# A nanobody against a molybdopterin synthase sulfur carrier

A valine sits just short of the two terminal glycines of the target, a hydrophobic side chain on the tail of a small protein. That protein is the molybdopterin synthase sulfur carrier subunit from unclassified Porticoccaceae, and the binder is a 118-residue nanobody. All structures and binding effects here come from computation rather than measurement.

Target sequence: MIKLLFFGRLGDFAGDVAPQIEATEGLTPALVRESLAADYPALAAELSQPQVLVSLDQRIARWDQVISDGAELAFLPPVTGG

Starting nanobody: EVQLQASGGGLVQPGGSLRLSCAASGISFDFDFLSWYRQAPGKQREVVATIASNGRKFYQDSVEGRFTISRDMAKNTVYLQMNSLKPEDTAVYFCNALDDGPDYRDYWGQGTQVTVSS

In silico complex, binder last:
């Protein structure tokens, strides 16, 4: 299982998103965002902003980084001006 | 009006340490996220460390274990303690404060140069 956290205003869009998801082979933060789009299109749009950060176990990560089983995936809201 | 002033940069040898400070002036230092970014010549600005209002800290992989972000609420200051510095840490360092409320505003400080060279 992978724990999902949405920081700041991203939490306002997350609604009833499950707090944990199954760890599938090759899962990445980008794929998690895509999987949310069908049921949570506003959240997926917010997560697609260019300055949104992702972290794995409190380490800032790439959107294409493979997520290990048991990891904590967090999304942080974007800064502006960049 | 909120203004951020970053300081503490300088020239240091590999393995050395520096402590960066970013002091807020104006009103209270009550932001949802405080961050340090850096930009090396010819590269895009990248996040180094972030501290959320709940105390959670997030680090770029290349600095984890070497850099520590912290805040002092009484002094309206965020810090970056940089240990075991490497030449690849050479960059201009910037602080950012983000208020992610309904108005969604952030503020950038002036950069401070860090140069790691033997």
């Amino acid at each position: 299982m992978i724990k999902l956290l949405f920081f700041g205003r991203l939490g306002d869009f997350a609604g009833d998103v499950a707090p944990q998801i199954e760890a599938t082979e090759g899962l990445t933060p980008a794929l998690v965002r895509e999987s949310l789009a069908a049921d949570y299109p506003a959240l997926a749009a917010e997560l697609s902003q260019p300055q949104v950060l992702v972290s794995l176990d409190q380490r800032i990560a790439r959107w294409d980084q493979v997520i290990s089983d048991g990891a904590e995936l967090a999304f942080l809201p974007p800064v502006t001006g960049g | 009006e909120v203004q951020l002033q970053a300081s503490g940069g300088g020239l240091v040898q590999p393995g050395g340490s520096l402590r960066l400070s970013c002091a807020a002036s104006g009103i209270s230092f009550d932001f949802d996220f405080l961050s340090w970014y850096r930009q090396a010549p010819g590269k895009q600005r990248e996040v180094v460390a972030t501290i959320a209002s709940n105390g959670r800290k997030f680090y770029q992989d290349s600095v984890e274990g070497r850099f520590t972000i912290s805040r002092d609420m009484a002094k309206n200051t965020v810090y970056l303690q940089m240990n075991s510095l490497k030449p690849e840490d050479t960059a201009v360092y910037f602080c950012n404060a983000l208020d992610d409320g309904p108005d969604y505003r952030d503020y950038w400080g002036q950069g401070t140069q860090v140069t790691v060279s033997s």

Numbering is sequential along each chain, with no antibody scheme. The valine is target Val79, surrounded at the start by binder Tyr37, Asn96, Asp106 and Trp108. CDR3 follows this tail, while CDR2 lies against the target's sheet around Phe7 and reaches the loop from Gln58 to Ile60. Each candidate is made from the best design so far, the incumbent.

## The tail prolines and the sheet face

The first candidate combines Gly55 to Asn in CDR2 with Leu98 to Ala in CDR3, which is predicted to leave the nanobody a far weaker binder. Gly55 has no stable partner, and Leu98 only grazes target Pro77 and Pro78. The new complex cannot be modelled reliably, so contacts do not explain the loss.

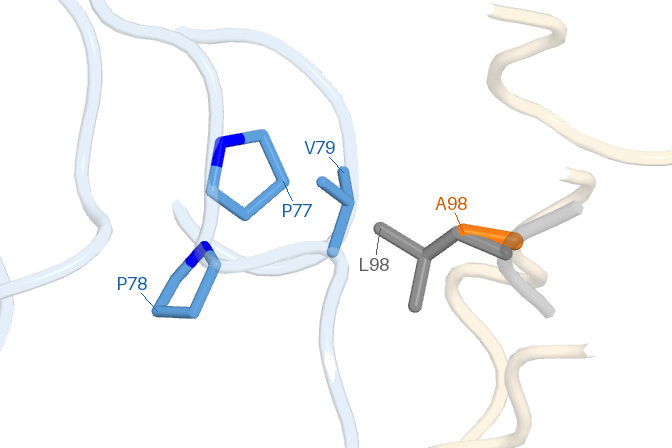
Leu98 to Ala near target Pro77, Pro78 and Val79, with the old side chain gray, the new one orange and target residues blue. The close-ups each come from a single predicted structure, whose polar contacts are dashed; only those that persist from model to model count as bonds in the text.

Compared with the incumbent, the candidate carrying Phe58 to Leu and Asn96 to Tyr shows a large loss of predicted affinity. Phe58 normally covers target Phe7, Ser55, Gln58 and Leu76, and Asn96 meets target Val79. Leucine may underfill one site while tyrosine crowds the other, but there is no trustworthy structure to check.

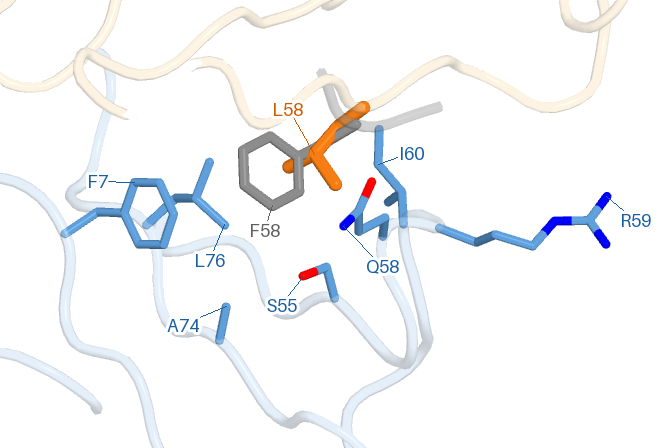
Phe58 to Leu among target Phe7, Ser55, Gln58 and Leu76.

For Phe58 to Ile with Leu98 to Gly, the computed verdict is greatly weakened binding. Again the binder's placement is uncertain. A branched isoleucine may be a poor substitute for a flat ring on the sheet, and glycine may loosen CDR3, but the two effects cannot be separated.

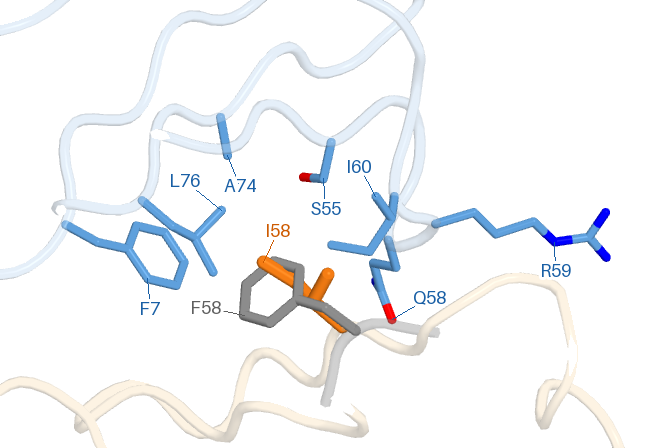
Phe58 to Ile among target Phe7, Ser55, Gln58 and Leu76.

## CDR2 and the loop beside the sheet

Thr50 to Gly likely leaves complex formation about unchanged in the model. A light touch on target Leu76 disappears and the neighbours rearrange: binder Phe33 leaves target Phe7 and Gly8, for example, while binder Asp32 picks up that glycine. Gains and losses may cancel, and the starting design remains the incumbent.

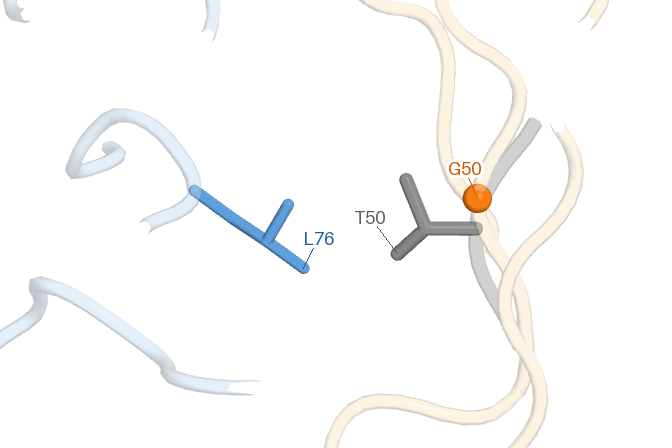
Thr50 to Gly beside target Leu76.

With Ala52 to Val and Tyr59 to His, predicted binding goes up, and both are carried forward. Residue 52 still rests on target Phe7, residue 59 keeps its backbone hydrogen bonds to target Gln58 and Ile60, and binder Asp100 gains packing against target Arg9. Valine may cover the phenylalanine more fully, although neither replacement is tested alone.

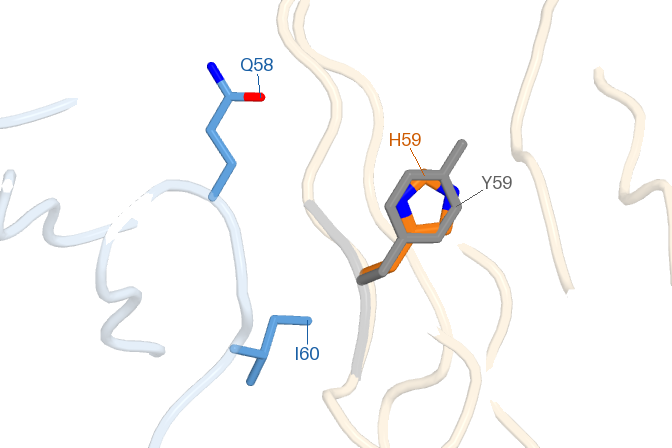
Tyr59 to His alongside target Gln58 and Ile60.

Thr50 to Val makes the nanobody a stronger binder by prediction, and joins the incumbent. The threonine, by now packed against target Leu76, gives way to a valine that just brushes target Leu53 and Ile60. Added contact is hardly the explanation; more plausibly, a methyl suits these hydrophobic surroundings better than a hydroxyl.

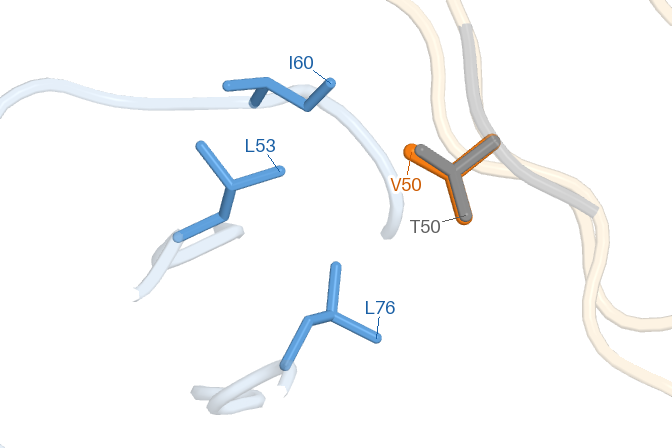
Thr50 to Val near target Leu53, Ile60 and Leu76.

Against that incumbent, the candidate carrying Asp32 to Val in CDR1 and His59 to Trp shows a gain in predicted affinity, and both replacements stay. Residue 32 has no persistent target contact in either form. Trp59 preserves the backbone pairing and adds packing on target Gln58, while binder Glu64 gains a salt bridge to target Arg59 and binder Leu98 settles on target Pro77. These additions may outweigh packing lost on target Phe7, Ile60 and Leu76, but the credit belongs to the pair.

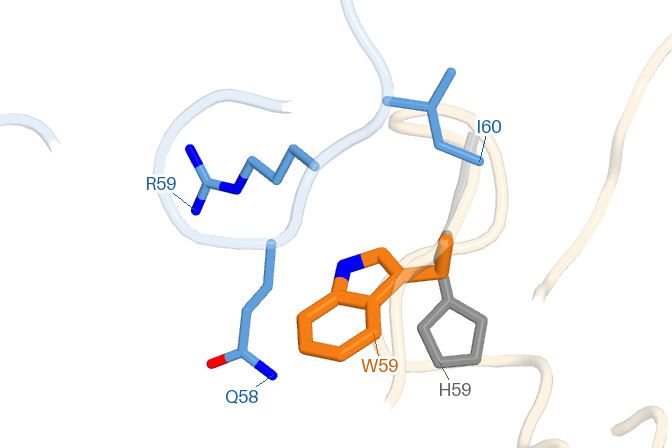
His59 to Trp alongside target Gln58, Arg59 and Ile60.

## CDR3 along the tail

For Leu98 to His with Asp106 to Asn, the computed call is weakened binding. His98 still meets target Pro77. Asn106 keeps the hydrogen bond to the backbone of target Thr80, but loses the aspartate's other bond to that residue and its packing there and on target Val79. Binder Tyr104 also loses its packing on the prolines, suggesting a generally looser hold on the tail.

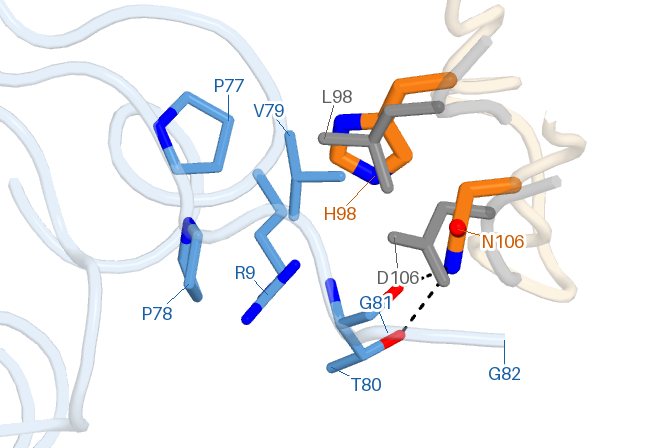
Asp106 to Asn and Leu98 to His along the target tail from Pro77 to Gly82.

Gly55 to Asn with Asp106 to Ser is expected to disfavor complex formation. Residue 55 still finds no lasting partner. The shorter Ser106 bonds to the backbone of target Val79 in place of target Thr80, and binder Asn96 and Trp108 lose the valine as Leu98 gains it. Disturbed tail contacts are a plausible cause, though Asn55 may contribute.

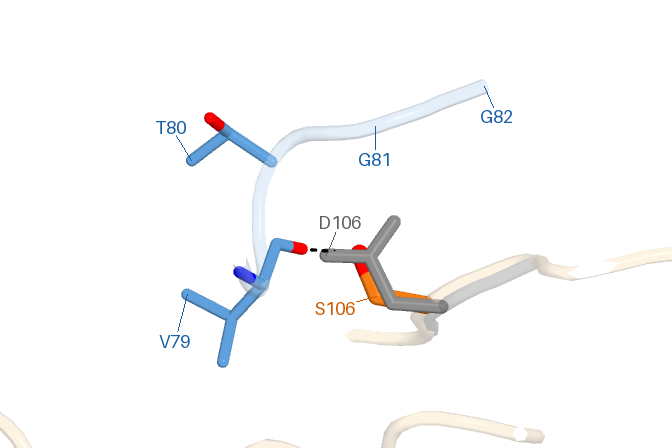
Asp106 to Ser near target Val79, Thr80, Gly81 and Gly82.

With Tyr104 to Ala, predicted binding stays about flat, and the incumbent keeps its tyrosine. This is surprising, because Tyr104 lies against target Arg9, Pro77 and Pro78 and bonds to the backbone of the last, whereas alanine scarcely reaches the arginine. The contacts do not explain this tolerance.

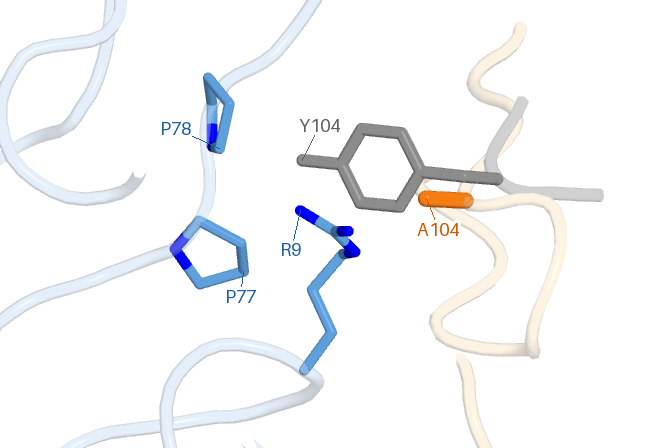
Tyr104 to Ala beside target Arg9, Pro77 and Pro78.

Leu98 to Ser leaves a weaker binder in the model. Packing on target Pro77 gives way to a faint touch on target Pro78, and binder Asn96 loses target Val79. A small polar side chain probably cannot supply the nonpolar surface that a proline ring favors.

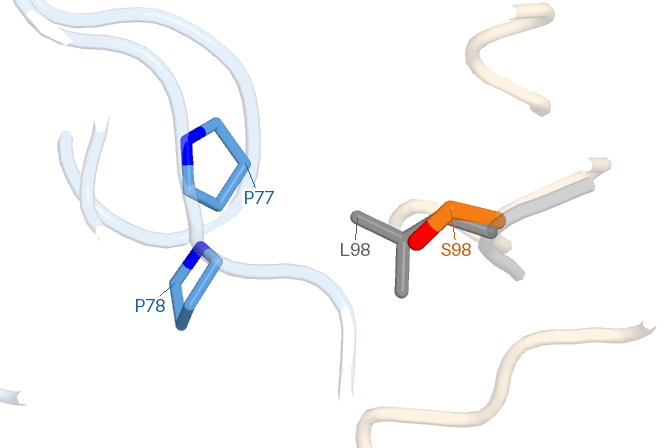
Leu98 to Ser beside target Pro77 and Pro78.

## The charged rim of the sheet

Relative to the incumbent, the candidate carrying Arg56 to Thr shows essentially no change in predicted affinity, and is not kept. The salt bridge to target Glu72 goes, and packing on target Gln58 fades to a graze. An ion pair at the rim may earn little more than it costs to strip of water.

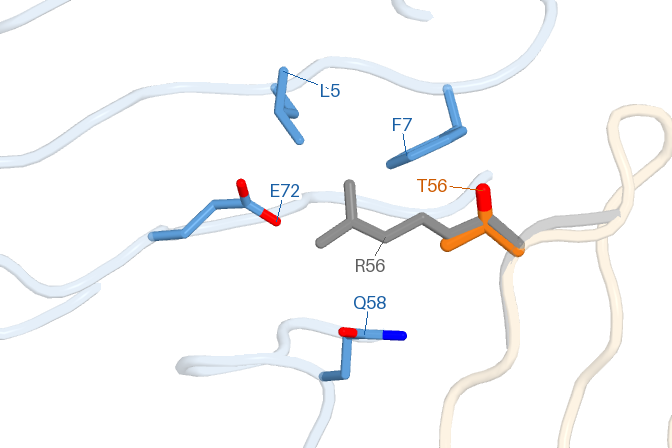
Arg56 to Thr near target Phe7, Gln58 and Glu72.

## Around the tail valine and prolines

For Asn96 to Tyr alone, the prediction is weakened binding. Tyrosine still contacts target Val79, but binder Asp106 and Trp108 no longer do. The larger ring seems to hold the valine at its neighbours' expense.

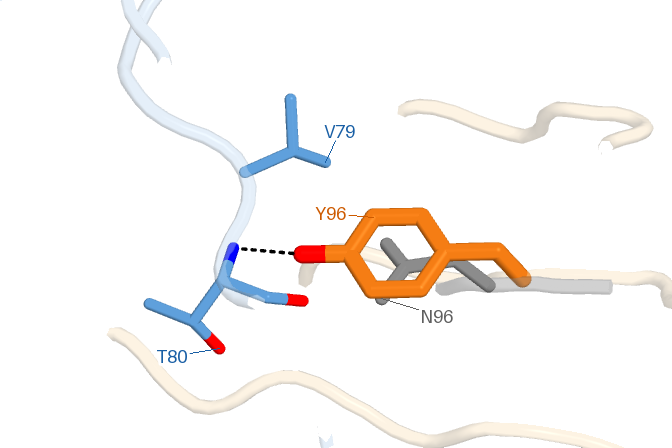
Asn96 to Tyr beside target Val79 and Thr80.

Asn96 to Leu with Leu98 to Tyr likely disfavors formation of the modelled complex. Each position keeps its partner, target Val79 and Pro77 respectively, and binder Asp106 gains a bond to the backbone of target Gly81. Binder Tyr104 loses both prolines, but since alanine is tolerated there, that may be only a symptom of an altered fit.

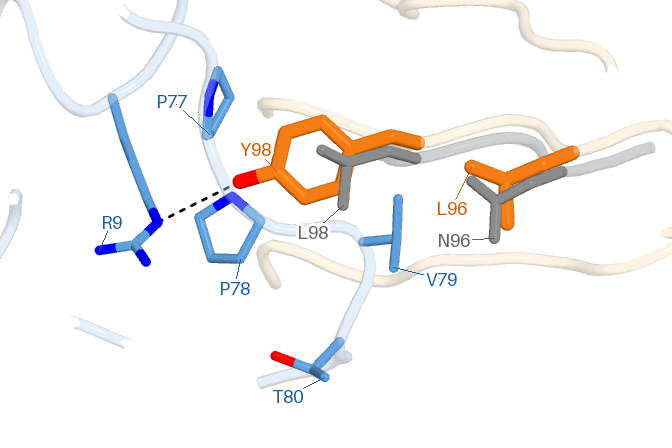
Leu98 to Tyr and Asn96 to Leu near target Pro77, Pro78 and Val79.

With Val50 to Ala and Tyr104 to Trp, computed binding goes down. Trp104 retains the tyrosine's contacts and adds target Leu10, although binder Asp100 stops packing against target Arg9. Ala50 no longer reaches target Leu53. Giving up the previously favorable valine could account for the drop, but the tryptophan is not cleared.

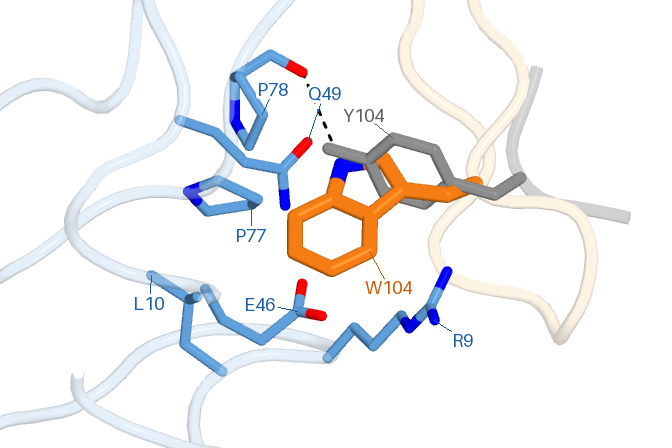
Tyr104 to Trp near target Arg9, Leu10, Pro77 and Pro78.

## Where the sheet meets the tail

Phe58 to Tyr with Asn96 to Ser yields a binder predicted to be weaker. Tyr58 covers the same target residues as the phenylalanine, which by now include Ala74, while Ser96 barely reaches target Val79 and binder Arg56 leaves target Gln58. Either a partly buried hydroxyl on the sheet or thinner packing at the tail could be responsible.

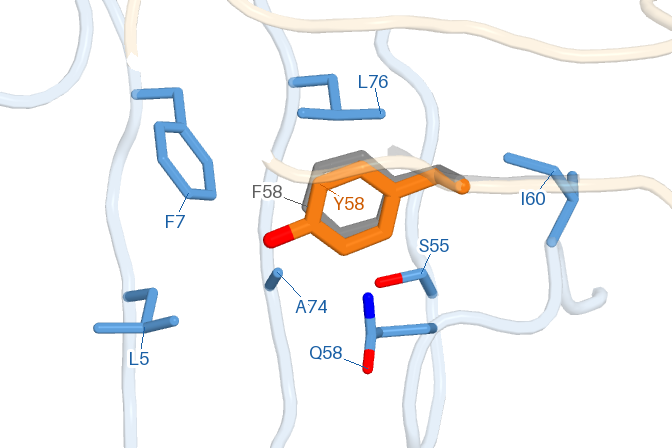
Phe58 to Tyr among target Phe7, Ser55, Gln58, Ala74 and Leu76.

Compared with the incumbent, the candidate carrying Leu98 to Trp loses predicted affinity. The indole still rests on target Pro77, but binder Tyr104 loses that proline and binder Asn96 loses target Val79. Together with the serine result, this suggests a space suited to a medium-sized nonpolar side chain.

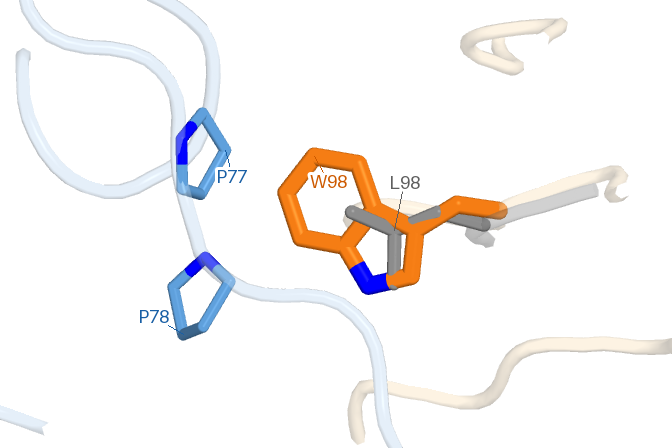
Leu98 to Trp beside target Pro77 and Pro78.

For Phe58 to Arg, the computed verdict is severely weakened binding. Arginine gains a hydrogen bond to target Ser55 and a salt bridge to target Glu72, yet abandons target Ala74 and Leu76, and the backbone bond from binder Lys57 to target Gln58 disappears. The new polar contacts apparently cannot repay the loss of a ring on this largely hydrophobic patch.

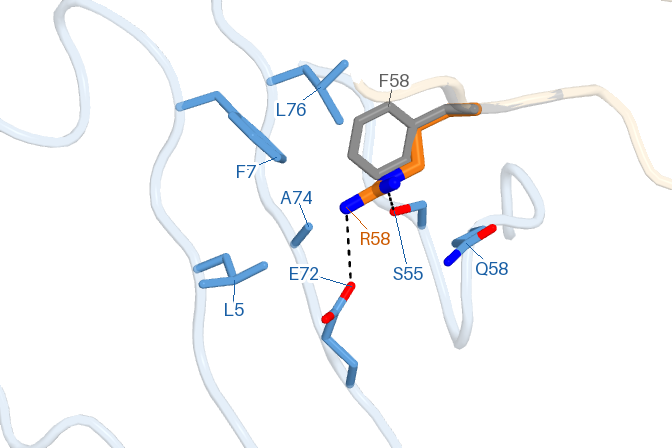
Phe58 to Arg among target Phe7, Ser55, Glu72, Ala74 and Leu76.

## The whole interface

The best design carries Asp32 to Val, Thr50 to Val, Ala52 to Val and Tyr59 to Trp, the last by way of histidine. Its interface is modelled with confidence, and it is predicted to bind far better than the start.

Final nanobody: EVQLQASGGGLVQPGGSLRLSCAASGISFDFVFLSWYRQAPGKQREVVAVIVSNGRKFWQDSVEGRFTISRDMAKNTVYLQMNSLKPEDTAVYFCNALDDGPDYRDYWGQGTQVTVSS

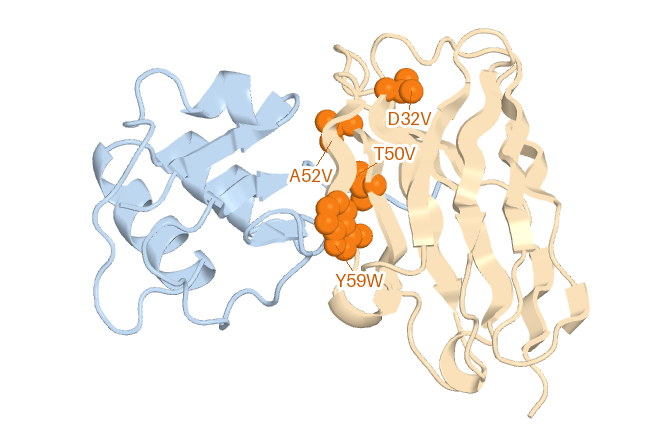
The final complex, with the target pale blue, the binder pale orange and side chains that differ from the start as orange spheres.

On the sheet, the predictions favor phenylalanine at binder position 58, spanning target Phe7, Ala74 and Leu76, and valine at 50. They also favor binder Val52 against target Phe7 and Trp59 pairing its backbone with target Gln58 and Ile60, although these, like Val32, are supported only by paired replacements.

Along the tail, they favor binder Leu98 on target Pro77, a compact Asn96 that shares target Val79 with binder Tyr37 and Trp108, and, again on paired evidence, Asp106 hydrogen bonding to target Thr80. Binder Arg56 and Tyr104 each seem dispensable despite their contacts. The changes to avoid, by these predictions, are a positive charge or a missing ring at 58, a bulky aromatic at 96, and a side chain much larger or smaller than leucine at 98.